Recognition of an archaeal ribonuclease P protein by a nanobody

The target is ribonuclease P protein component 1 from a Euryarchaeota archaeon, possibly a single domain of it. The starting design is a nanobody of 126 residues.

Target sequence: MISIMHMPWIGRELEVIGSFDPTYVGRKGLVVEETQRTLTINEEGRKICLPKQEINFKIDQEDVIIKGSYVLQRSEDRIHRKYRS

Starting design: EVQLVESGGGLVQAGDSLRLSCTASGRTLSDYTSAWFRQAPGKEREFVSVIQWYDGDTDYADSVRGRFSISADSAKNTVYLQMNSLKPEDTAVYYCAVINIIGAPGPVAESRVNHWGQGTQVTVSS

In silico complex, binder last:
Amino acid sequence: MISIMHMPWIGRELEVIGSFDPTYVGRKGLVVEETQRTLTINEEGRKICLPKQEINFKIDQEDVIIKGSYVLQRSEDRIHRKYRS
Amino acid sequence: EVQLVESGGGLVQAGDSLRLSCTASGRTLSDYTSAWFRQAPGKEREFVSVIQWYDGDTDYADSVRGRFSISADSAKNTVYLQMNSLKPEDTAVYYCAVINIIGAPGPVAESRVNHWGQGTQVTVSS
């Protein structure tokens, strides 16, 4: 099974589990765009741009939480990242 | 059900080396973050080392930096702790830990650990 870290996130559901900004906590929707520093979700017809650095989140039904500040890279760089020797 | 089994502990003399292993069943370790902690008699359990499986990033407690090395083998679902130049103050029960957060850099707080092993005793005599 390929780790969620190596998969595209566009079209998958994102849920914000934690943030220092409480207005982000609990936001949930399908990912429509990923940039180096942001994830944009469609929440019930509204686009919400989430700064990766400010959120911890889950993708789909995975039991792992992703710290957004750890993934400040373009989607293709994240997907193809190799374990460093 | 996640089970973490440590091995490789024992009694050694100061200056010796040991390699600890932690093998998991019920969970693929490479989907998460792995760490080692230790607890000396009468002391709080303390962070030793962490590895991020996603990119191989590692960190260490200052007291072991340069002497200990954490590594991982996804094919064996196993994390290792190579302990060189052992000192009597390294005497402790060593615990394998899994953290369900990707990007939890060290030092990792004990409260963030989701699963613990049973521990393996390391005793370093002078």
């Amino acid at each position: 099974m390929i780790s969620i870290m190596h998969m595209p996130w566009i079209g998958r559901e994102l849920e914000v589990i934690g943030s220092f900004d409480p207005t982000y906590v609990g936001r949930k929707g399908l990912v429509v765009e990923e940039t180096q520093r942001t994830l944009t979700i469609n929440e019930e017809g509204r686009k919400i741009c989430l700064p990766k650095q400010e959120i911890n989140f889950k993708i789909d039904q995975e039991d792992v939480i992703i710290k957004g500040s750890y993934v400040l890279q373009r989607s293709e760089d994240r997907i193809h990242r190799k374990y460093r020797s | 059900e996640v089970q973490l089994v440590e091995s490789g502990g024992g009694l050694v003399q100061a200056g010796d080396s040991l390699r600890l292993s932690c093998t998991a069943s019920g969970r693929t370790l490479s989907d998460y973050t792995s760490a080692w902690f230790r607890q000396a008699p009468g002391k709080e359990r303390e962070f030793v080392s962490v590895i991020q499986w996603y990119d191989g990033d590692t960190d260490y407690a200052d007291s072991v930096r340069g002497r200990f090395s954490i590594s991982a083998d996804s094919a064996k679902n196993t994390v290792y702790l190579q302990m060189n130049s052992l000192k009597p103050e390294d005497t402790a029960v060593y615990y394998c830990a899994v953290i369900n957060i990707i990007g939890a850099p060290g030092p990792v707080a004990e409260s963030r650990v989701n699963h613990w092993g049973q521990g393996t005793q390391v005793t370093v005599s002078s």

Residues are numbered sequentially along each chain, without an antibody numbering scheme. All structures and binding effects described here are computed, not measured.

The nanobody meets a largely loop-built surface with all three of its complementarity-determining regions (CDRs). In CDR1, Arg27 forms a salt bridge and Tyr32 a hydrogen bond with the target's Asp63. In CDR2, Gln52, Tyr54 and Asp55 gather around the target's helical Tyr70, and Asp55 also pairs with the target's Arg81. In CDR3, Asn100 and Ile102 make backbone hydrogen bonds with the target's Ile65, while Arg112 lies near a like charge, the target's Lys67. Each mutant is made from, and compared with, the best nanobody so far, called the incumbent.

1. Asn100Arg changes a CDR3 residue that holds the target's Ile65 backbone to backbone. Predicted affinity is higher, and the mutant becomes the incumbent. Arginine keeps that bond and adds a salt bridge with the target's Asp63, while the nanobody's Gly56 gains a backbone hydrogen bond to the target's Arg84. A long, positive side chain plausibly suits this acidic spot.

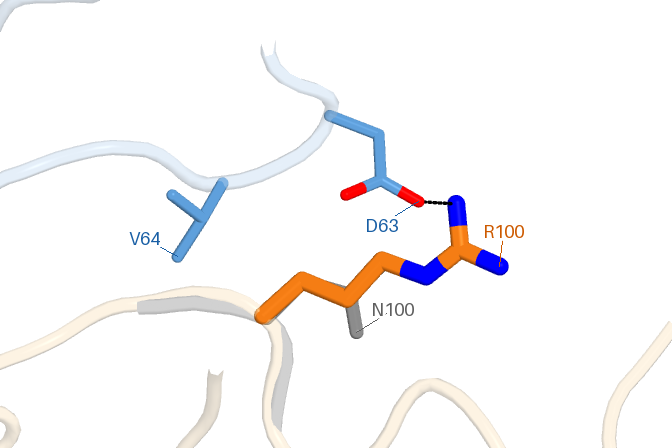
Asn100Arg beside the target's Asp63 and Val64, with the old side chain gray, the new one orange and target residues blue. In every panel, a dashed line is a polar contact in that particular model; a bond that most other predictions lack is treated as absent in the text.

2. Asp31Asn removes a charge from a CDR1 residue that only grazes the target's Ser3 and Val64. Predicted affinity falls sharply. Asparagine still brushes Val64, and CDR3 gains some packing, but CDR2 loses contacts with the target's Tyr70, Arg78 and Arg84. The binder may have shifted, although the faint local contacts do not explain so large a loss.

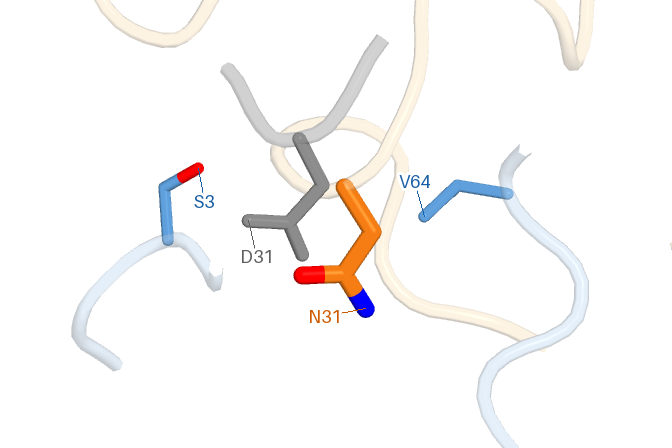
Asp31Asn with the target's Ser3 and Val64.

3. Ile102Leu moves a branch in the CDR3 side chain that packs against the target's Met5, Val64 and Tyr70, and whose backbone bonds to the target's Ile65 and Lys67. The mutant has much lower predicted affinity and no reliable binding arrangement. Since the two residues are equal in size, shape may matter here, at least in this sequence context.

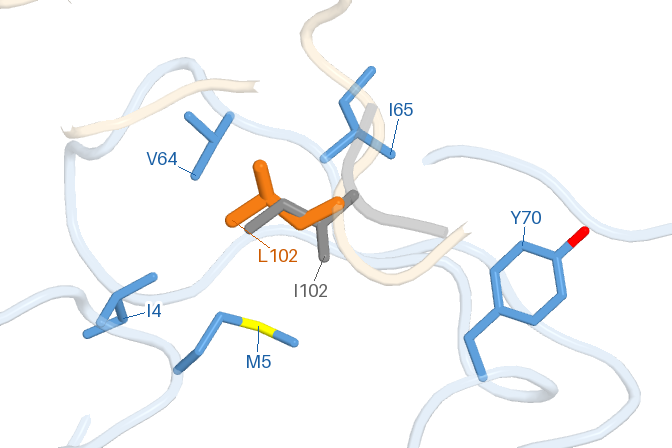
Ile102Leu among the target's Ile4, Met5, Val64, Ile65 and Tyr70.

4. Arg100Glu reverses the charge of the CDR3 residue paired with the target's Asp63. Predicted affinity is far lower, and the complex cannot be modelled with confidence. Glutamate would bring one carboxylate toward another, so repulsion is a likely cause.

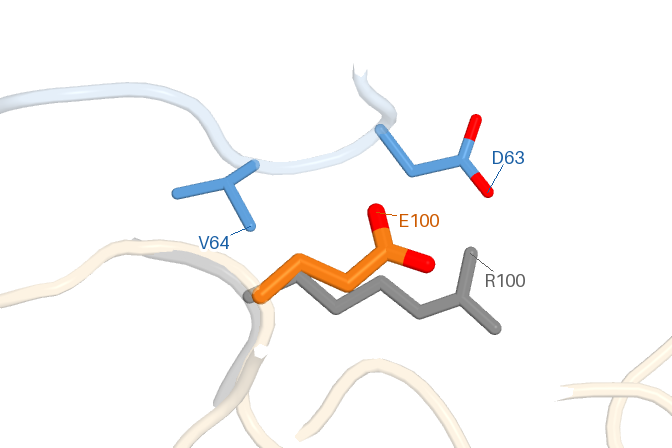
Arg100Glu near the target's Asp63 and Val64.

5. Tyr54Phe removes a hydroxyl in CDR2. The tyrosine packs against the target's Met5, His6, Tyr70, Arg78 and Arg81, and hydrogen-bonds to its Gln73 and the backbone of Arg78. A large drop in predicted affinity follows, with no dependable placement of the binder. Phenylalanine retains the ring, which suggests that the hydroxyl's bonds are important.

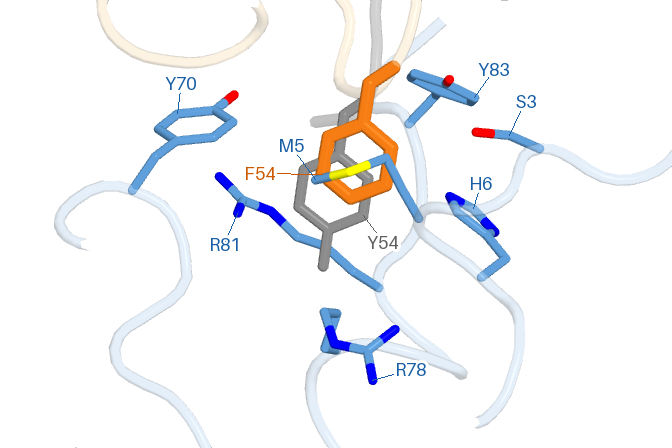
Tyr54Phe with the target's Ser3, Met5, His6, Tyr70, Arg78, Arg81 and Tyr83.

6. Tyr54His puts a smaller, polar ring in place of the same tyrosine, with its packing and two hydrogen bonds. Predicted affinity is again much lower, and the binding geometry is uncertain. Histidine can form hydrogen bonds, but probably cannot reach as far as the tyrosine hydroxyl.

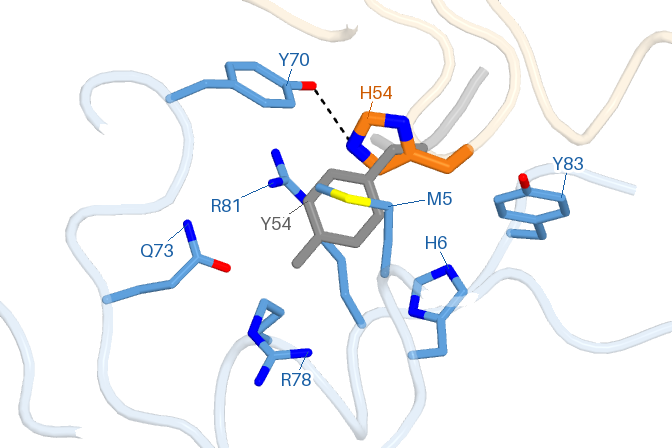
Tyr54His with the target's Met5, His6, Tyr70, Gln73, Arg78, Arg81 and Tyr83.

7. Thr58Asn and Pro105Arg arrive together. Thr58, in CDR2, skims the target's Arg84, and Pro105, in CDR3, has no lasting contact. The pair raises predicted affinity, and both are carried forward. Neither new residue touches the target steadily. The nanobody's Asp55 stops packing on the target's Tyr70, and Gly56 loses its bond to the target's Arg84. These contacts do not account for the gain, and neither mutation can be credited alone.

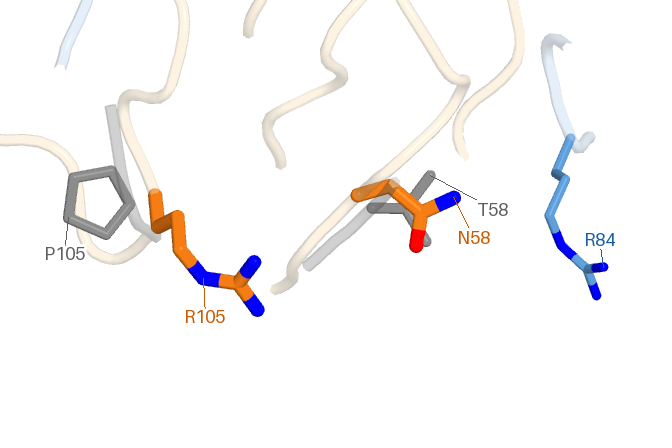
Thr58Asn and Pro105Arg, shown with the target's Arg84.

8. Arg100Asn restores the original CDR3 residue in place of the arginine that pairs with the target's Asp63. Predicted affinity is essentially unchanged, and the incumbent keeps arginine. The salt bridge disappears, but the backbone bond to the target's Ile65 persists. The benefit seen in mutant 1 thus seems to depend on the surrounding sequence.

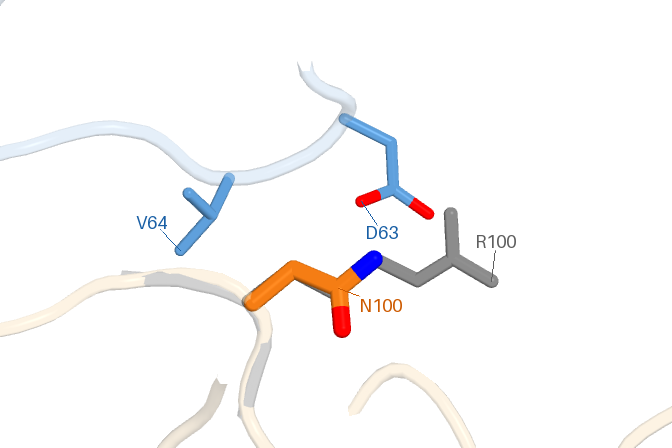
Arg100Asn beside the target's Asp63 and Val64.

9. Ala104Val enlarges a CDR3 residue in light contact with the target's Lys67. This mutant has higher predicted affinity and takes over as the incumbent. Valine touches the lysine just as lightly, but the nanobody's Asp55 packs on the target's Tyr70 again. The branched side chain may steady the loop, an indirect effect that the contacts cannot confirm.

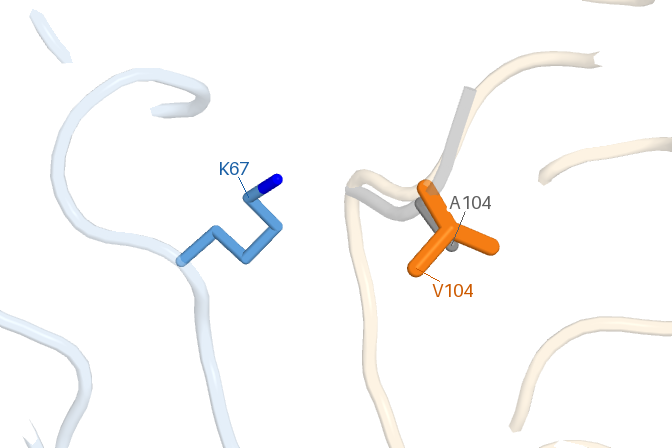
Ala104Val next to the target's Lys67.

10. Gly56Met adds a side chain where CDR2 passes lightly over the target's Tyr83 and Arg84. Predicted affinity is lower. Methionine packs on Tyr83, but the neighboring Asp55 loses its packing on the target's Tyr70 and its backbone bond with Arg84. The new contact appears to cost more than it returns, perhaps because glycine allows the loop to sit closely.

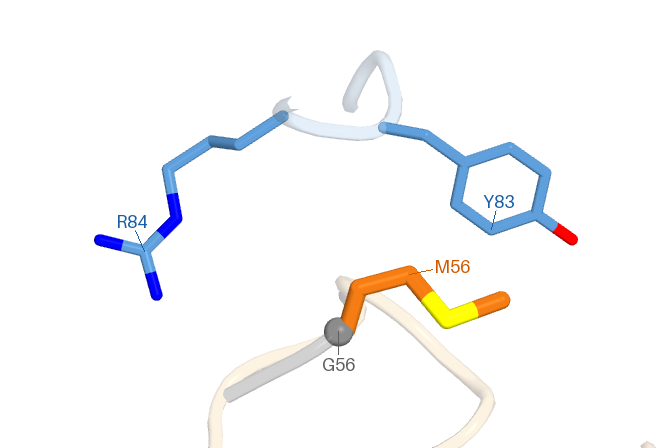
Gly56Met with the target's Tyr83 and Arg84.

11. Ile102Ala shortens the CDR3 side chain lodged among the target's Met5, Val64 and Tyr70. The loss of predicted affinity is large. Alanine keeps both backbone bonds and still meets Met5 and Tyr70, but no longer Val64. The nanobody's Asp31 gains packing and a hydrogen bond with the target's Ser3, yet also nears the like-charged Glu62. A methyl group probably leaves this hydrophobic site underfilled.

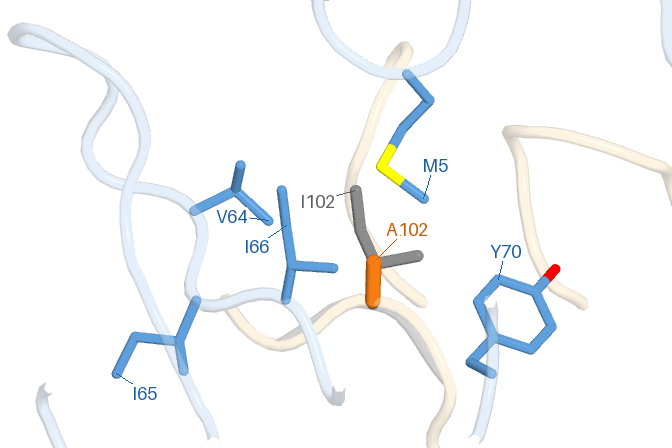
Ile102Ala among the target's Met5, Val64, Ile65, Ile66 and Tyr70.

12. Gln52Trp and Tyr54Trp place two large rings in CDR2. Both original residues pack on the target's Tyr70, and Tyr54 also bonds to the target's Gln73 and Arg78. Predicted affinity drops steeply, and no credible complex emerges. Crowding and the missing hydroxyl are both possible causes, and the two mutations cannot be separated.

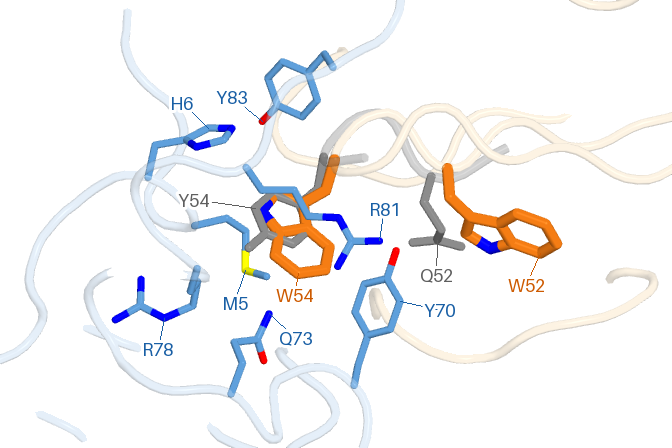
Gln52Trp and Tyr54Trp with the target's Met5, His6, Tyr70, Gln73, Arg78, Arg81 and Tyr83.

13. Tyr54Val substitutes a short aliphatic group for the CDR2 ring that reaches from the target's Met5 and His6 to its Tyr70, Gln73 and Arg81. The result is far lower predicted affinity. Valine packs only on Met5 and His6 and makes neither hydrogen bond. Together with the other replacements, this suggests that the site needs both the ring and its hydroxyl.

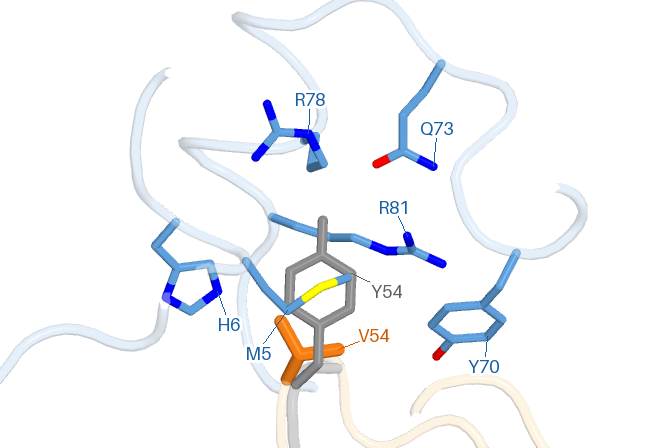
Tyr54Val with the target's Met5, His6, Tyr70, Gln73, Arg78 and Arg81.

14. Arg100Lys offers a different positive group to the target's Asp63, the arginine's salt-bridge partner. Predicted affinity stays about level, so the incumbent stands. Lysine preserves the salt bridge and the backbone bond to the target's Ile65, and also packs against Asp63. Arginine's particular shape appears unnecessary.

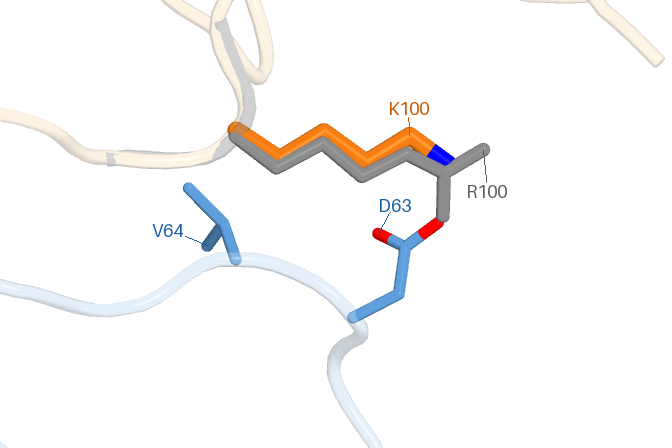
Arg100Lys beside the target's Asp63 and Val64.

15. Tyr32Arg and Asp57Tyr alter CDR1 and CDR2, respectively. Tyr32 hydrogen-bonds to the target's Asp63 and packs on it and Val64, while Asp57 grazes the target's Tyr70. Together they leave predicted affinity much lower. Arg32 forms a salt bridge with Asp63 but lacks the ring's packing, and Tyr57 makes only slight contact. The nanobody's Arg100 loses its own bridge to Asp63, and Asp55 its backbone bond with the target's Arg84. The arginines may compete for one carboxylate, though either mutation could be responsible.

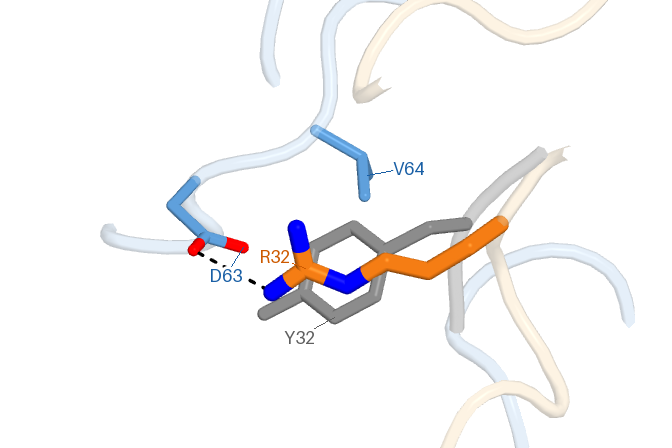
Tyr32Arg near the target's Asp63 and Val64.

16. Gly103Ser introduces a small side chain where CDR3 brushes the target's Lys67 and Tyr70. Predicted affinity falls a long way, and the binder's position becomes unreliable. There may be little room here, or the loop may need a backbone conformation that favors glycine.

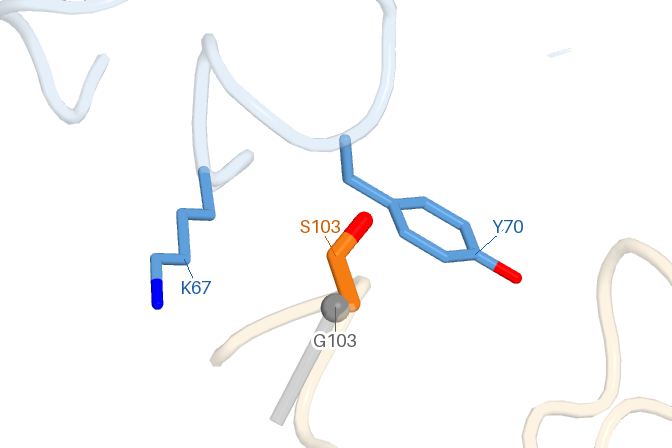
Gly103Ser with the target's Lys67 and Tyr70.

17. Arg100Asn and Ile102Leu are combined in CDR3, replacing the partner of the target's Asp63 and the side chain among its Met5, Val64 and Tyr70. Predicted affinity hardly changes, and the incumbent is retained. Leucine keeps that packing and adds the target's Ile66, and both positions keep their backbone bonds. The bridge to Asp63 is lost, as are CDR2's polar links to the target's Gln73, Arg81 and Arg84. The contrast with mutant 3 suggests that tolerance of leucine depends on context, whether Asn100 or the mutations adopted since.

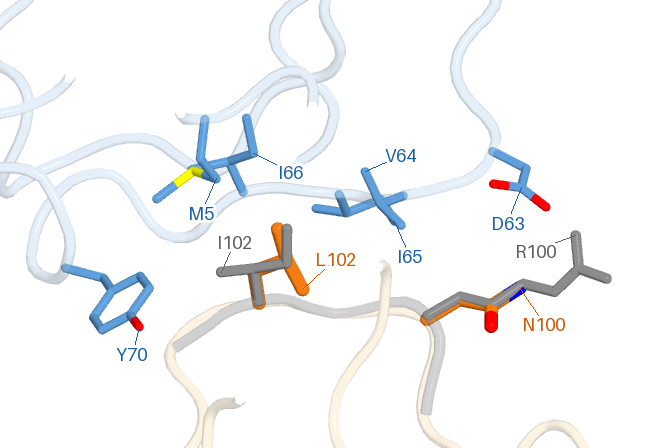
Arg100Asn and Ile102Leu with the target's Met5, Asp63, Val64, Ile65, Ile66 and Tyr70.

18. Arg100Ser and Gly103Val change two CDR3 residues, one bonded to the target's Asp63 and Ile65, the other skimming its Lys67 and Tyr70. Predicted affinity is far lower, with no trustworthy model of the complex. Valine is the likelier cause, given the response to Gly103Ser and the tolerance of Asn100, but neither mutation is tested alone.

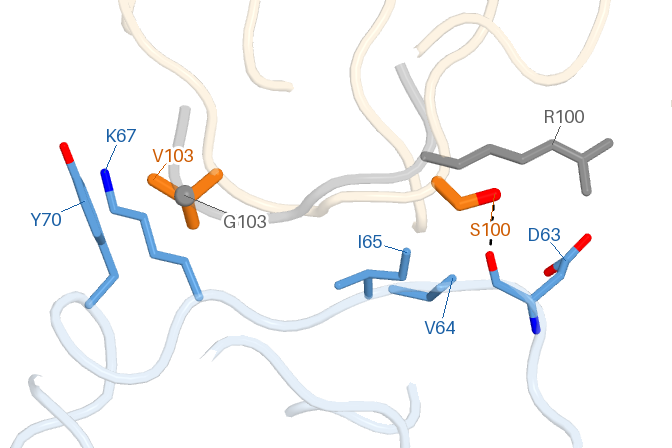
Arg100Ser and Gly103Val with the target's Asp63, Val64, Ile65, Lys67 and Tyr70.

19. Ile101Gln makes polar a CDR3 side chain that packs on the target's Lys67. The mutant's predicted affinity is lower. Glutamine packs on the target's Ile65 instead, and the nanobody's Arg112 no longer lies close to Lys67. Relief of that like-charge contact apparently does not repay the lost hydrophobic packing along the lysine.

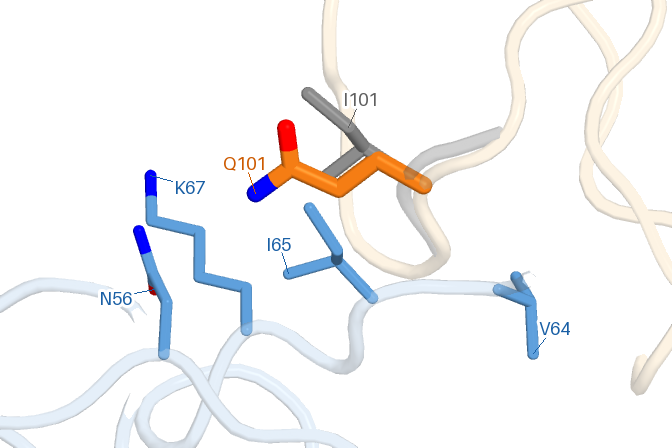
Ile101Gln with the target's Asn56, Val64, Ile65 and Lys67.

The best design overall is mutant 9, which carries Thr58Asn, Asn100Arg, Ala104Val and Pro105Arg. Its predicted affinity is much higher than that of the starting design, and its interface is modelled with confidence.

Final design: EVQLVESGGGLVQAGDSLRLSCTASGRTLSDYTSAWFRQAPGKEREFVSVIQWYDGDNDYADSVRGRFSISADSAKNTVYLQMNSLKPEDTAVYYCAVIRIIGVRGPVAESRVNHWGQGTQVTVSS

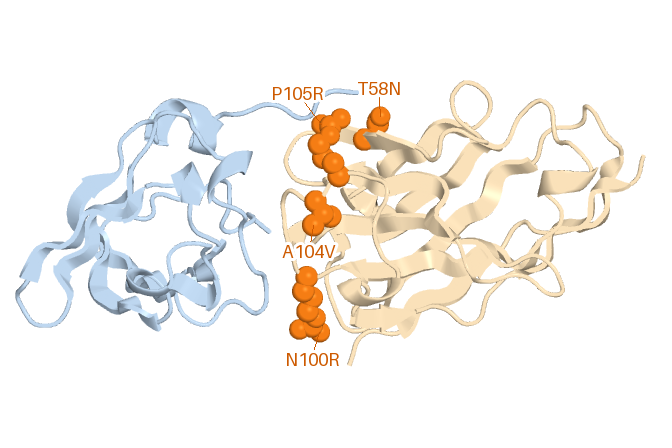
The final complex, with the target pale blue, the nanobody pale orange and the side chains that differ from the start as orange spheres.

The predictions favor a binder with two anchors around the target's Tyr70. One is a tyrosine at position 54, whose ring packs broadly while its hydroxyl bonds to the target's Gln73 and the backbone of Arg78. The other is a sizeable aliphatic residue at 102, with isoleucine safer than leucine, within a CDR3 stretch that pairs with the backbone of the target's Ile65 and Lys67. The nanobody's Asp55 supports them by pairing with the target's Arg81, and Arg27 and Tyr32 engage the target's Asp63.

Around these anchors, the predictions favor aspartate at binder position 31, isoleucine at 101, glycine at 56 and 103, and valine at 104, with Asn58 and Arg105 retained as a pair. Position 100 accepts arginine, lysine or, in some contexts, asparagine. The changes to avoid are a negative charge facing the target's Asp63, loss of the Tyr54 hydroxyl, a small residue at 102, and side chains added at the two glycines.